# Nanobody mutations against a C2 domain-containing protein

The target is a C2 domain-containing protein from Basidiobolus meristosporus CBS 931.73, possibly just one domain of it.

Target sequence: MPRGTLHIFAIEGKNLKNVEFMGKSDPYLVLHLDSANKQQTDSKKDTLNPAWQQRFTFDVYEGNNELQVECLDKERTGKDELIGSISIPLNEVFSSGSEVDKWYPIQDKKGKDAGELHIALKFVQ

Starting nanobody, numbered sequentially: QVQLQESGGGLVQAGGSLRLSCAASGRTDSIKYIGWFRKAPGKEREFVAAIDRSGGTIYYADSVKGRFAFSRDNAKNTVYLQMNSLKPEDTAVYYCVAEGVESLSPTVVDVTEYWGQGTQVTVSS

This is the structural model for those sequences.
């Protein structure tokens, strides 16, 4: 039995790291609470300030204490490129009973600033 | 780790020509793109020309098409930029730039951007 449902509004990105040599990244997000269940946004073409405005829900189980968010650059062929990521602790949204609506900084593989994501979270029991 | 060394800059009158060279060393097998960017004082980098090493496709910025010619000598790990019909607006520091790629997982890569020290090109009227 899940403890409840996490509602996620993946709103937008700002000043995302450009990983394209020529032109701009095609950013999308991959979201998960554990490695078994991943959901993703659409990619937004050729922009460092994407507006996804997509909603997701996850069932929350014991041990699901962080939301993992990876921001990737979509490639037509080959492997996608990492822009940056964040692990968002869920203790605030679990305890508050209300929506947590924030800008979250993300970091690249080397721990450097890679931009920000606008994400709203709400936990429903 | 890739090192890039530019040469061939200088002072030239409008209508003249220069040839830039960029020698790459280190882990050159990881390079996916190599080419030229330029920066004028107070401006962001501007793409000039590059090659995609996987497909051999050469790209040019619209502002230089027909005037600049990109070439390479793979045996020497060197790329060249022949700049003809130079204009005062071509005045800038020209940088050799490479994009190296490393796998993070079967589906995702990390990218690293390498820059040379730059070579000054000054076009007098």
């Amino acid at each position: 039995m899940p403890r409840g449902t996490l509602h996620i509004f993946a709103i937008e990105g700002k000043n995302l790291k450009n990983v394209e040599f020529m032109g701009k990244s095609d950013p999308y997000l991959v979201l998960h609470l554990d490695s078994a269940n991943k959901q993703q946004t659409d990619s937004k073409k050729d922009t460092l300030n994407p507006a996804w405005q997509q909603r997701f829900t996850f069932d929350v189980y014991e041990g699901n204490n962080e939301l993992q968010v990876e921001c990737l650059d979509k490639e037509r062929t080959g492997k996608d490129e990492l822009i940056g990521s964040i692990s968002i602790p869920l203790n605030e949204v679990f305890s508050s009973g209300s929506e947590v609506d924030k800008w979250y900084p993300i970091q690249d593989k080397k721990g450097k600033d890679a931009g920000e994501l606008h994400i709203a979270l709400k936990f429903v029991q | 780790q890739v090192q890039l060394q530019e040469s061939g800059g200088g002072l030239v009158q409008a209508g003249g020509s220069l040839r830039l060279s960029c020698a790459a060393s280190g882990r050159t097998d990881s390079i996916k793109y190599i080419g030229w960017f330029r920066k004028a004082p107070g401006k962001e980098r501007e793409f000039v020309a590059a090659i995609d090493r996987s497909g051999g496709t050469i790209y040019y910025a619209d502002s230089v098409k027909g005037r600049f010619a990109f070439s390479r000598d793979n045996a020497k790990n060197t790329v060249y930029l022949q700049m003809n019909s130079l204009k005062p607006e071509d005045t800038a520091v020209y940088y050799c730039v490479a994009e190296g790629v490393e796998s993070l997982s079967p589906t995702v890569v990390d990218v690293t951007e390498y820059w040379g020290q730059g070579t000054q090109v000054t076009v007098s009227s």

All structures and binding outcomes here come from computation rather than experiment.

## I34M

Q: What does I34M do to the starting design, the first reference?

A: It is predicted to be very harmful. I34, in CDR1, only grazes target F21, and with methionine no reliable binding pose emerges. So slight a contact does not explain the loss.

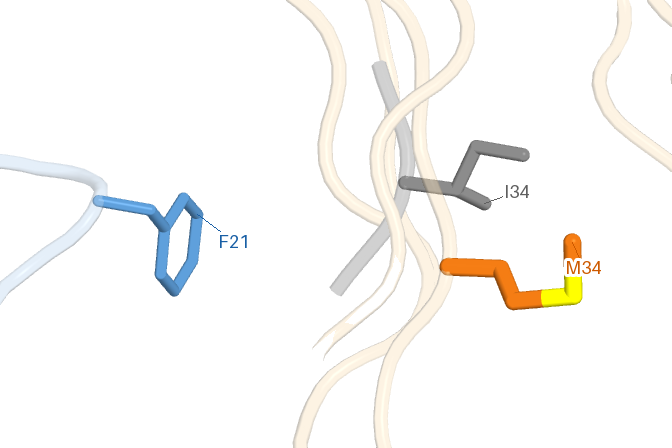
I34M beside target F21, with the old side chain gray, the new one orange and target residues blue. Here and below, any dashes link polar atoms that lie close in one sampled model; the text follows the consensus of the predictions, so the two can differ.

## V111I

Q: How does V111I in CDR3 fare?

A: The prediction is that it does great harm. V111 packs against target V19 and E81, while the isoleucine variant has no dependable pose. The site may lack room for an extra carbon.

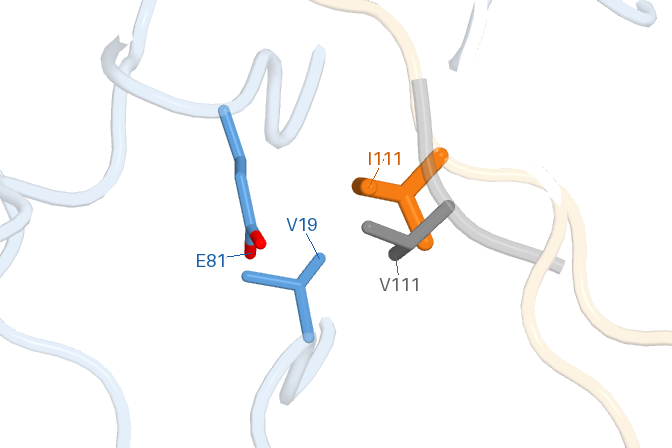
V111I with target V19 and E81.

## S103H

Q: What happens with S103H?

A: This CDR3 mutation is predicted to be severely harmful. S103 hydrogen-bonds to target K79, and histidine leaves the complex uncertain. Its ring may be unable to reproduce the small hydroxyl's bonding geometry.

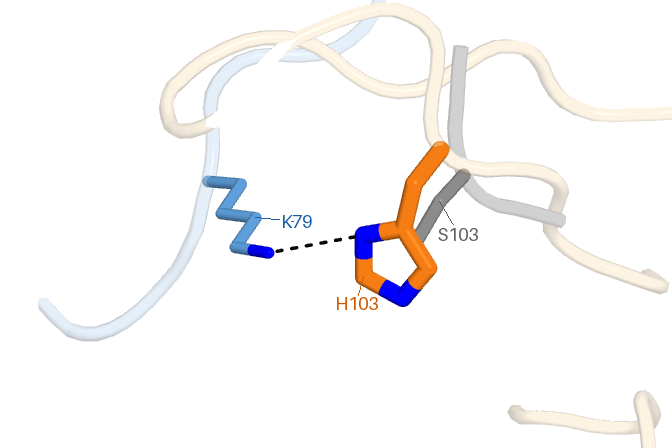
S103H with target K79.

## V108E

Q: What is the effect of V108E?

A: Substantial harm is predicted. V108, in CDR3, rests on L72 and L82 in the target's strands, and glutamate yields no convincing pose. A charge probably suits this hydrophobic patch poorly.

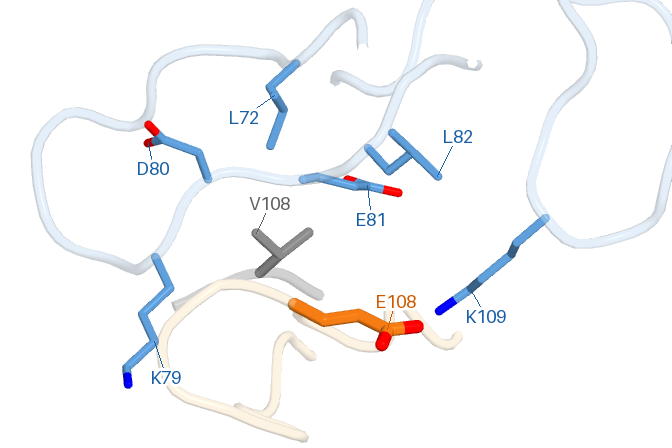
V108E with target L72, L82 and nearby residues.

## D110T

Q: How does D110T compare with the reference?

A: It is predicted to be highly harmful. D110, in CDR3, packs against target K109 and forms a salt bridge with target K110. Threonine gives no trustworthy pose, perhaps because it offers these lysines no negative charge.

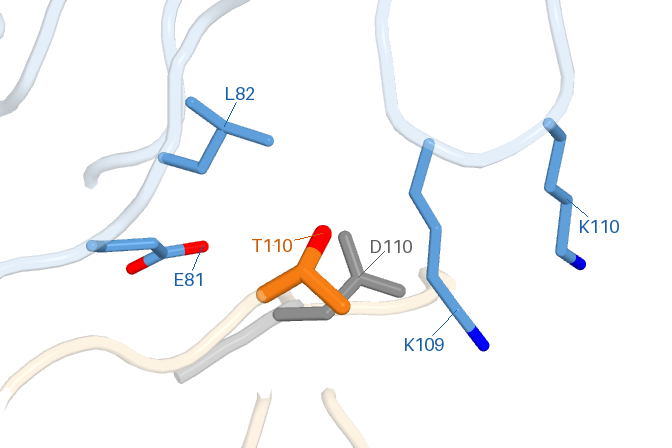
D110T with target E81, L82, K109 and K110.

## V109A

Q: What follows from V109A in CDR3?

A: It is predicted to be helpful and becomes the reference. Alanine keeps valine's packing on target K79 and its backbone hydrogen bonds with target D80 and L82, but no longer packs on target E81. Elsewhere, binder E99 gains a hydrogen bond to the backbone of target F21. The smaller side chain may let the loop settle more comfortably while the backbone does the gripping.

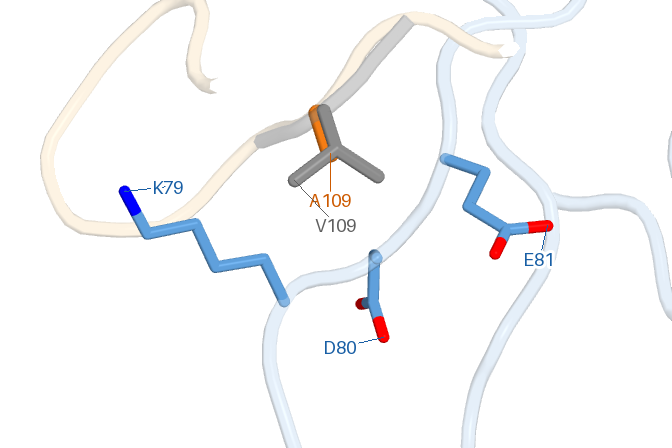
V109A with target K79, D80 and E81.

## K32R

Q: What does adding K32R do?

A: The mutation is predicted to be very harmful. K32, in CDR1, only brushes target E81, and arginine produces no reliable pose. Both are positively charged, and the contacts leave the difference unexplained.

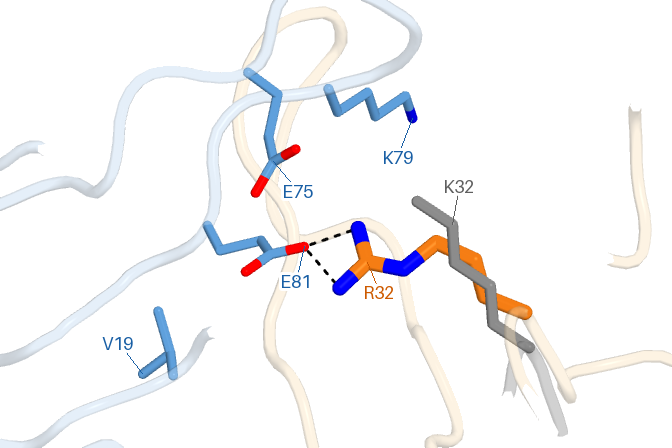
K32R with target V19, E75, K79 and E81.

## G35L

Q: How does G35L in CDR1 turn out?

A: It does major harm in the prediction. G35 lies just within reach of target F21, and the leucine variant finds no credible pose. Glycine's lack of a side chain may leave space that the phenyl ring needs.

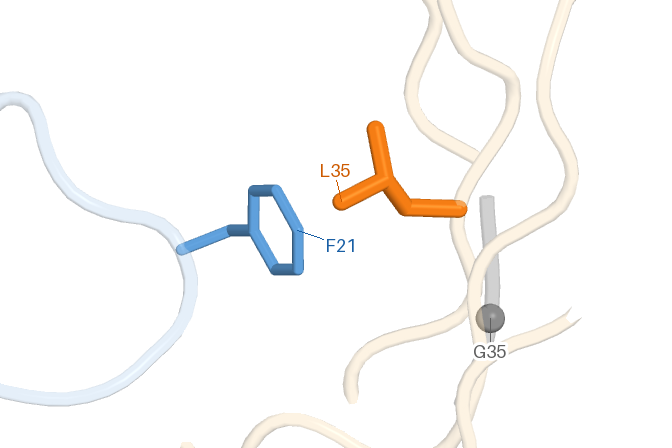
G35L with target F21.

## Y33I

Q: What does Y33I do alongside V109A?

A: Here it is predicted to be strongly harmful. Y33, in CDR1, packs against target F21 and M22, and with isoleucine the pose is uncertain. This reference may depend on the ring's broad surface to hold that target loop.

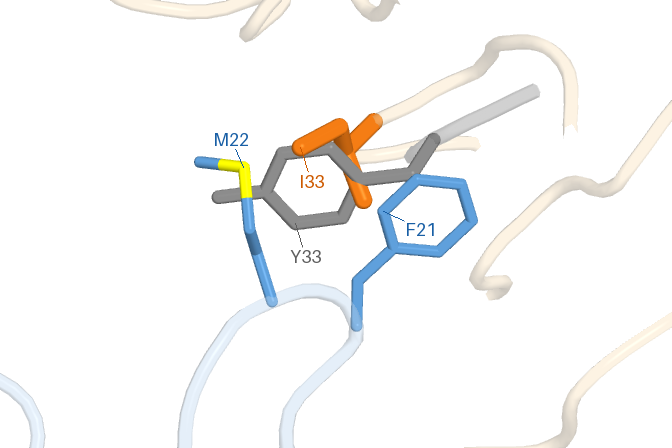
Y33I with target F21 and M22.

## V108N

Q: What comes of V108N?

A: Severe harm is predicted. Asparagine replaces the valine that packs on target L72 and L82, and no dependable pose results. Since a neutral amide fares badly too, the trouble with glutamate probably goes beyond charge to the loss of a compact hydrophobic contact.

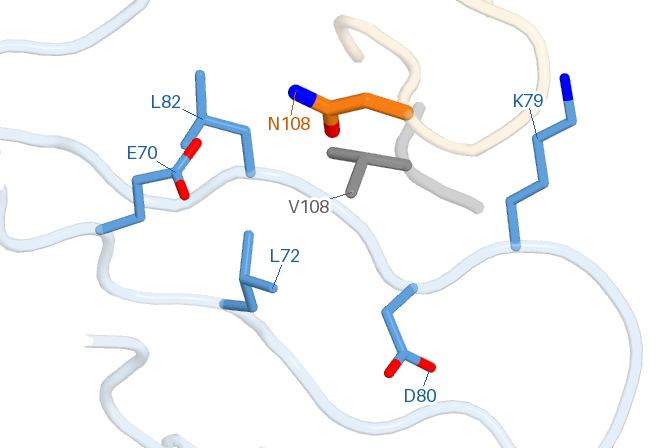
V108N laid onto the earlier design's pose, with target L72, L82 and nearby residues.

## P106F

Q: How does the design respond to P106F?

A: This CDR3 mutation is predicted to be very harmful. Proline and phenylalanine both merely graze target K79, so the contacts offer no explanation. Proline's rigidity may help shape the loop.

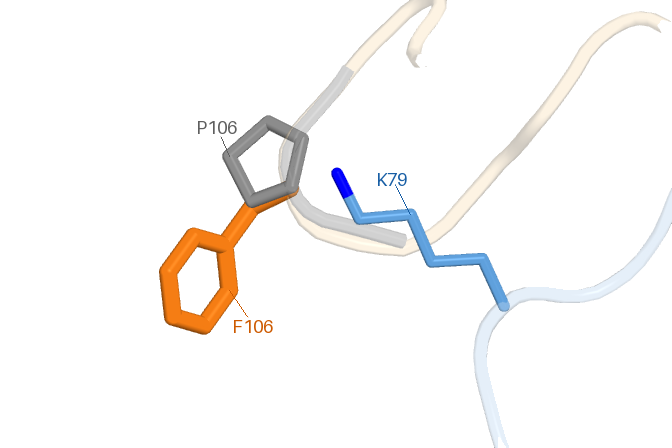
P106F with target K79.

## I34F

Q: What about I34F?

A: It is predicted to be highly harmful. Phenylalanine, like methionine, gives no reliable pose where isoleucine lightly touches target F21. Position 34 usually faces a nanobody's core, so both replacements may disturb the support for CDR1.

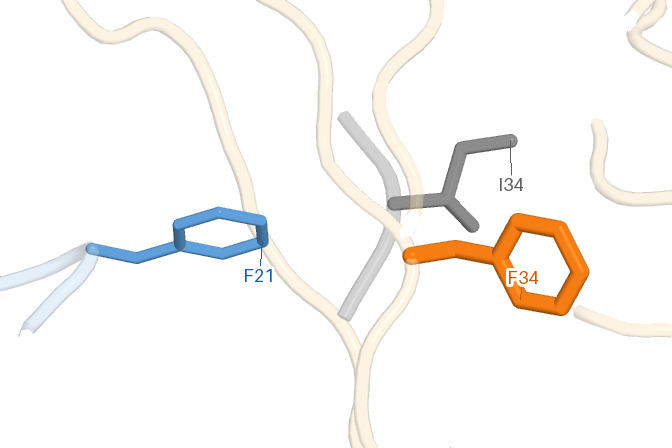
I34F with target F21.

## E113F

Q: What does E113F in CDR3 change?

A: The prediction marks it as helpful, and it joins V109A in the reference. E113 has no lasting target contact, whereas phenylalanine packs against target V19, E20 and F21. Binder F47, in the framework, also gains contact with F21. The new ring plausibly helps enclose this largely hydrophobic loop, and it removes a negative charge near target E20.

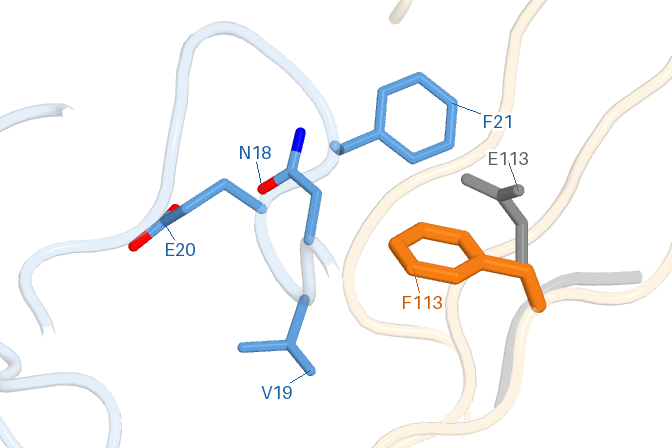
E113F with target N18, V19, E20 and F21.

## Y33F

Q: Where does Y33F leave the design?

A: It is predicted to be harmless, scoring about level with the reference, and is not carried forward. Phenylalanine packs on target F21 and M22 as tyrosine does, although binder E99 loses its hydrogen bond to the F21 backbone. Neither that bond nor the tyrosine hydroxyl seems essential here.

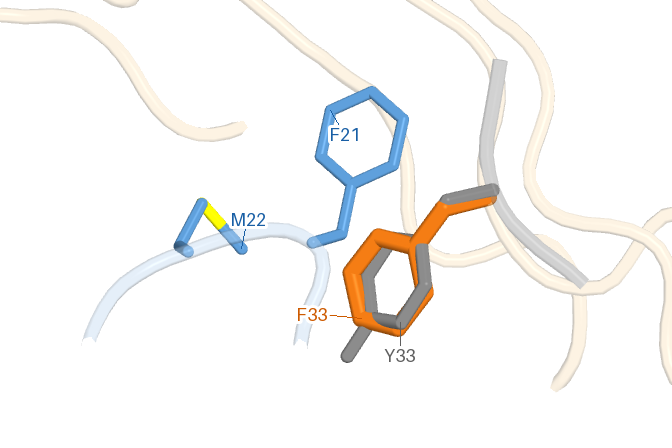
Y33F with target F21 and M22.

## V108W

Q: What results from V108W?

A: Great harm is predicted. Tryptophan gives no convincing pose in place of the valine that sits on target L72 and L82. Together with glutamate and asparagine, this suggests the site needs a side chain that is both nonpolar and small.

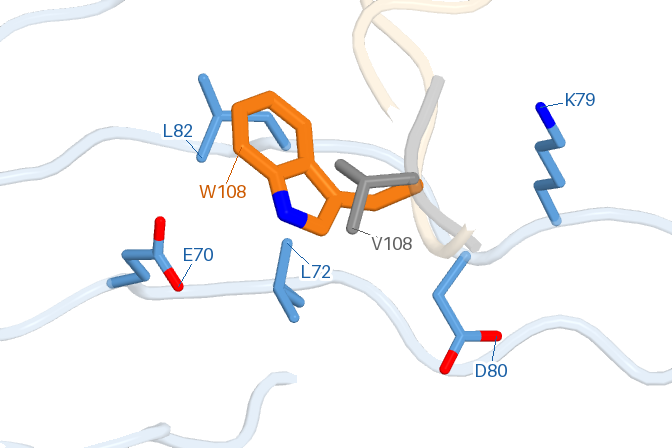
V108W with target L72, L82 and nearby residues.

## G35Y

Q: How does G35Y perform?

A: It is predicted to be severely harmful. Glycine only skims target F21, and tyrosine leaves no trustworthy pose. As with leucine, the added bulk probably fills the space that receives F21.

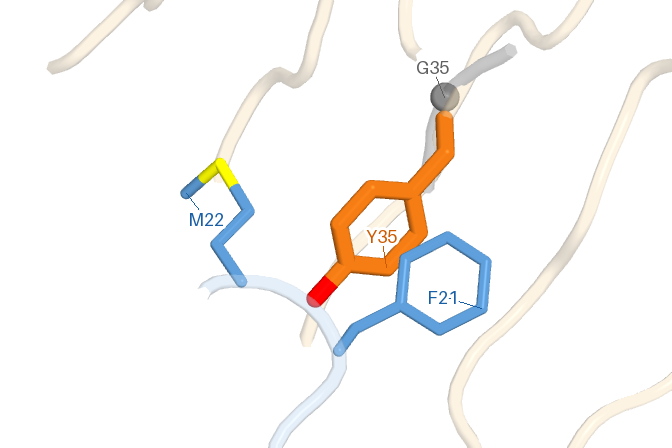
G35Y with target F21 and M22.

## Y33I with V109A+E113F

Q: What does Y33I do when the reference carries V109A+E113F?

A: This time it is predicted to be helpful, and it is kept. Isoleucine retains tyrosine's packing on target F21 but gives up target M22. The only difference from the earlier Y33I variant is E113F, so F113 may secure the target loop well enough to make a ring at 33 unnecessary. The contacts do not show why isoleucine then surpasses tyrosine.

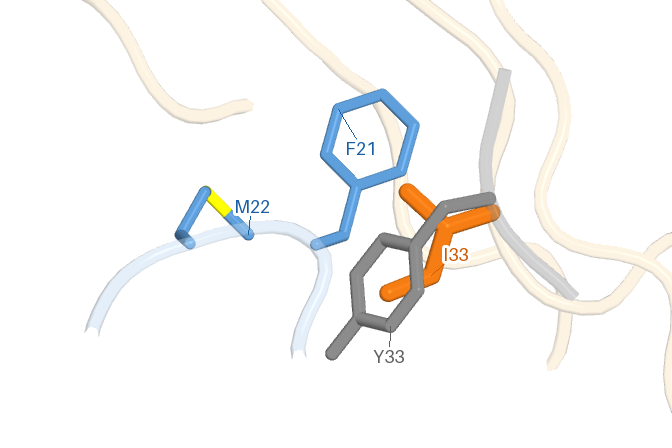
Y33I with target F21 and M22.

## Y33I+V109A+E113F

The best design overall carries Y33I+V109A+E113F. It is predicted to bind far better than the starting design, with moderate confidence in the modelled interface.

Final sequence: QVQLQESGGGLVQAGGSLRLSCAASGRTDSIKIIGWFRKAPGKEREFVAAIDRSGGTIYYADSVKGRFAFSRDNAKNTVYLQMNSLKPEDTAVYYCVAEGVESLSPTVADVTFYWGQGTQVTVSS

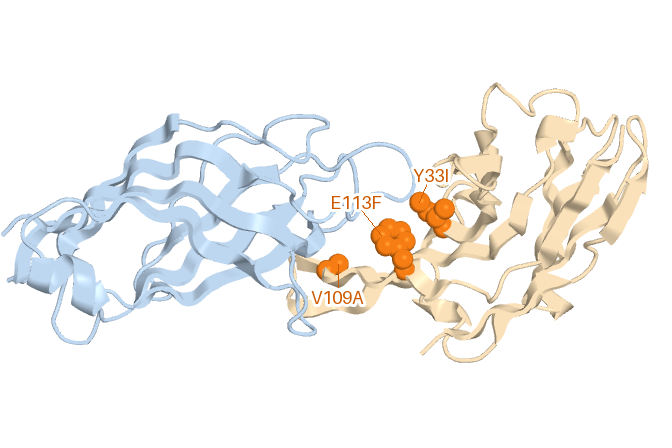
The whole final complex, with the target pale blue, the binder pale orange and side chains that differ from the start as orange spheres.

## What this target wants from a binder

The predictions favor a hydrophobic pocket around target F21, formed by binder I33, F37, F47, A50, V97 and F113, with binder F47 and Y59 covering target M22. Glycine is preferred at 35, and phenylalanine over glutamate at 113. Position 33 depends on context: isoleucine is favored with F113 present, and tyrosine without it.

They also favor a closely fitted CDR3. Binder T107 and A109 make backbone hydrogen bonds to the target's D80–L82 strand, and alanine suits 109 better than valine. Compact valines serve at 108, against target L72, and at 111, against target V19 and E81. Binder L104 packs on target L82 and K109.

Around these, the predictions favor keeping polar partners: binder S103 for target K79, and binder K32, which forms salt bridges with target E75 and E81 in the final model. Aspartate is preferred to threonine at 110, although in that model it packs on target K109 without its original salt bridge; binder T112 still hydrogen-bonds to target K110.

The changes they disfavor are added bulk at 35, 103, 108 or 111, polar side chains at 108, and the tested replacements of K32, I34 and P106, which matter even where target contact is slight.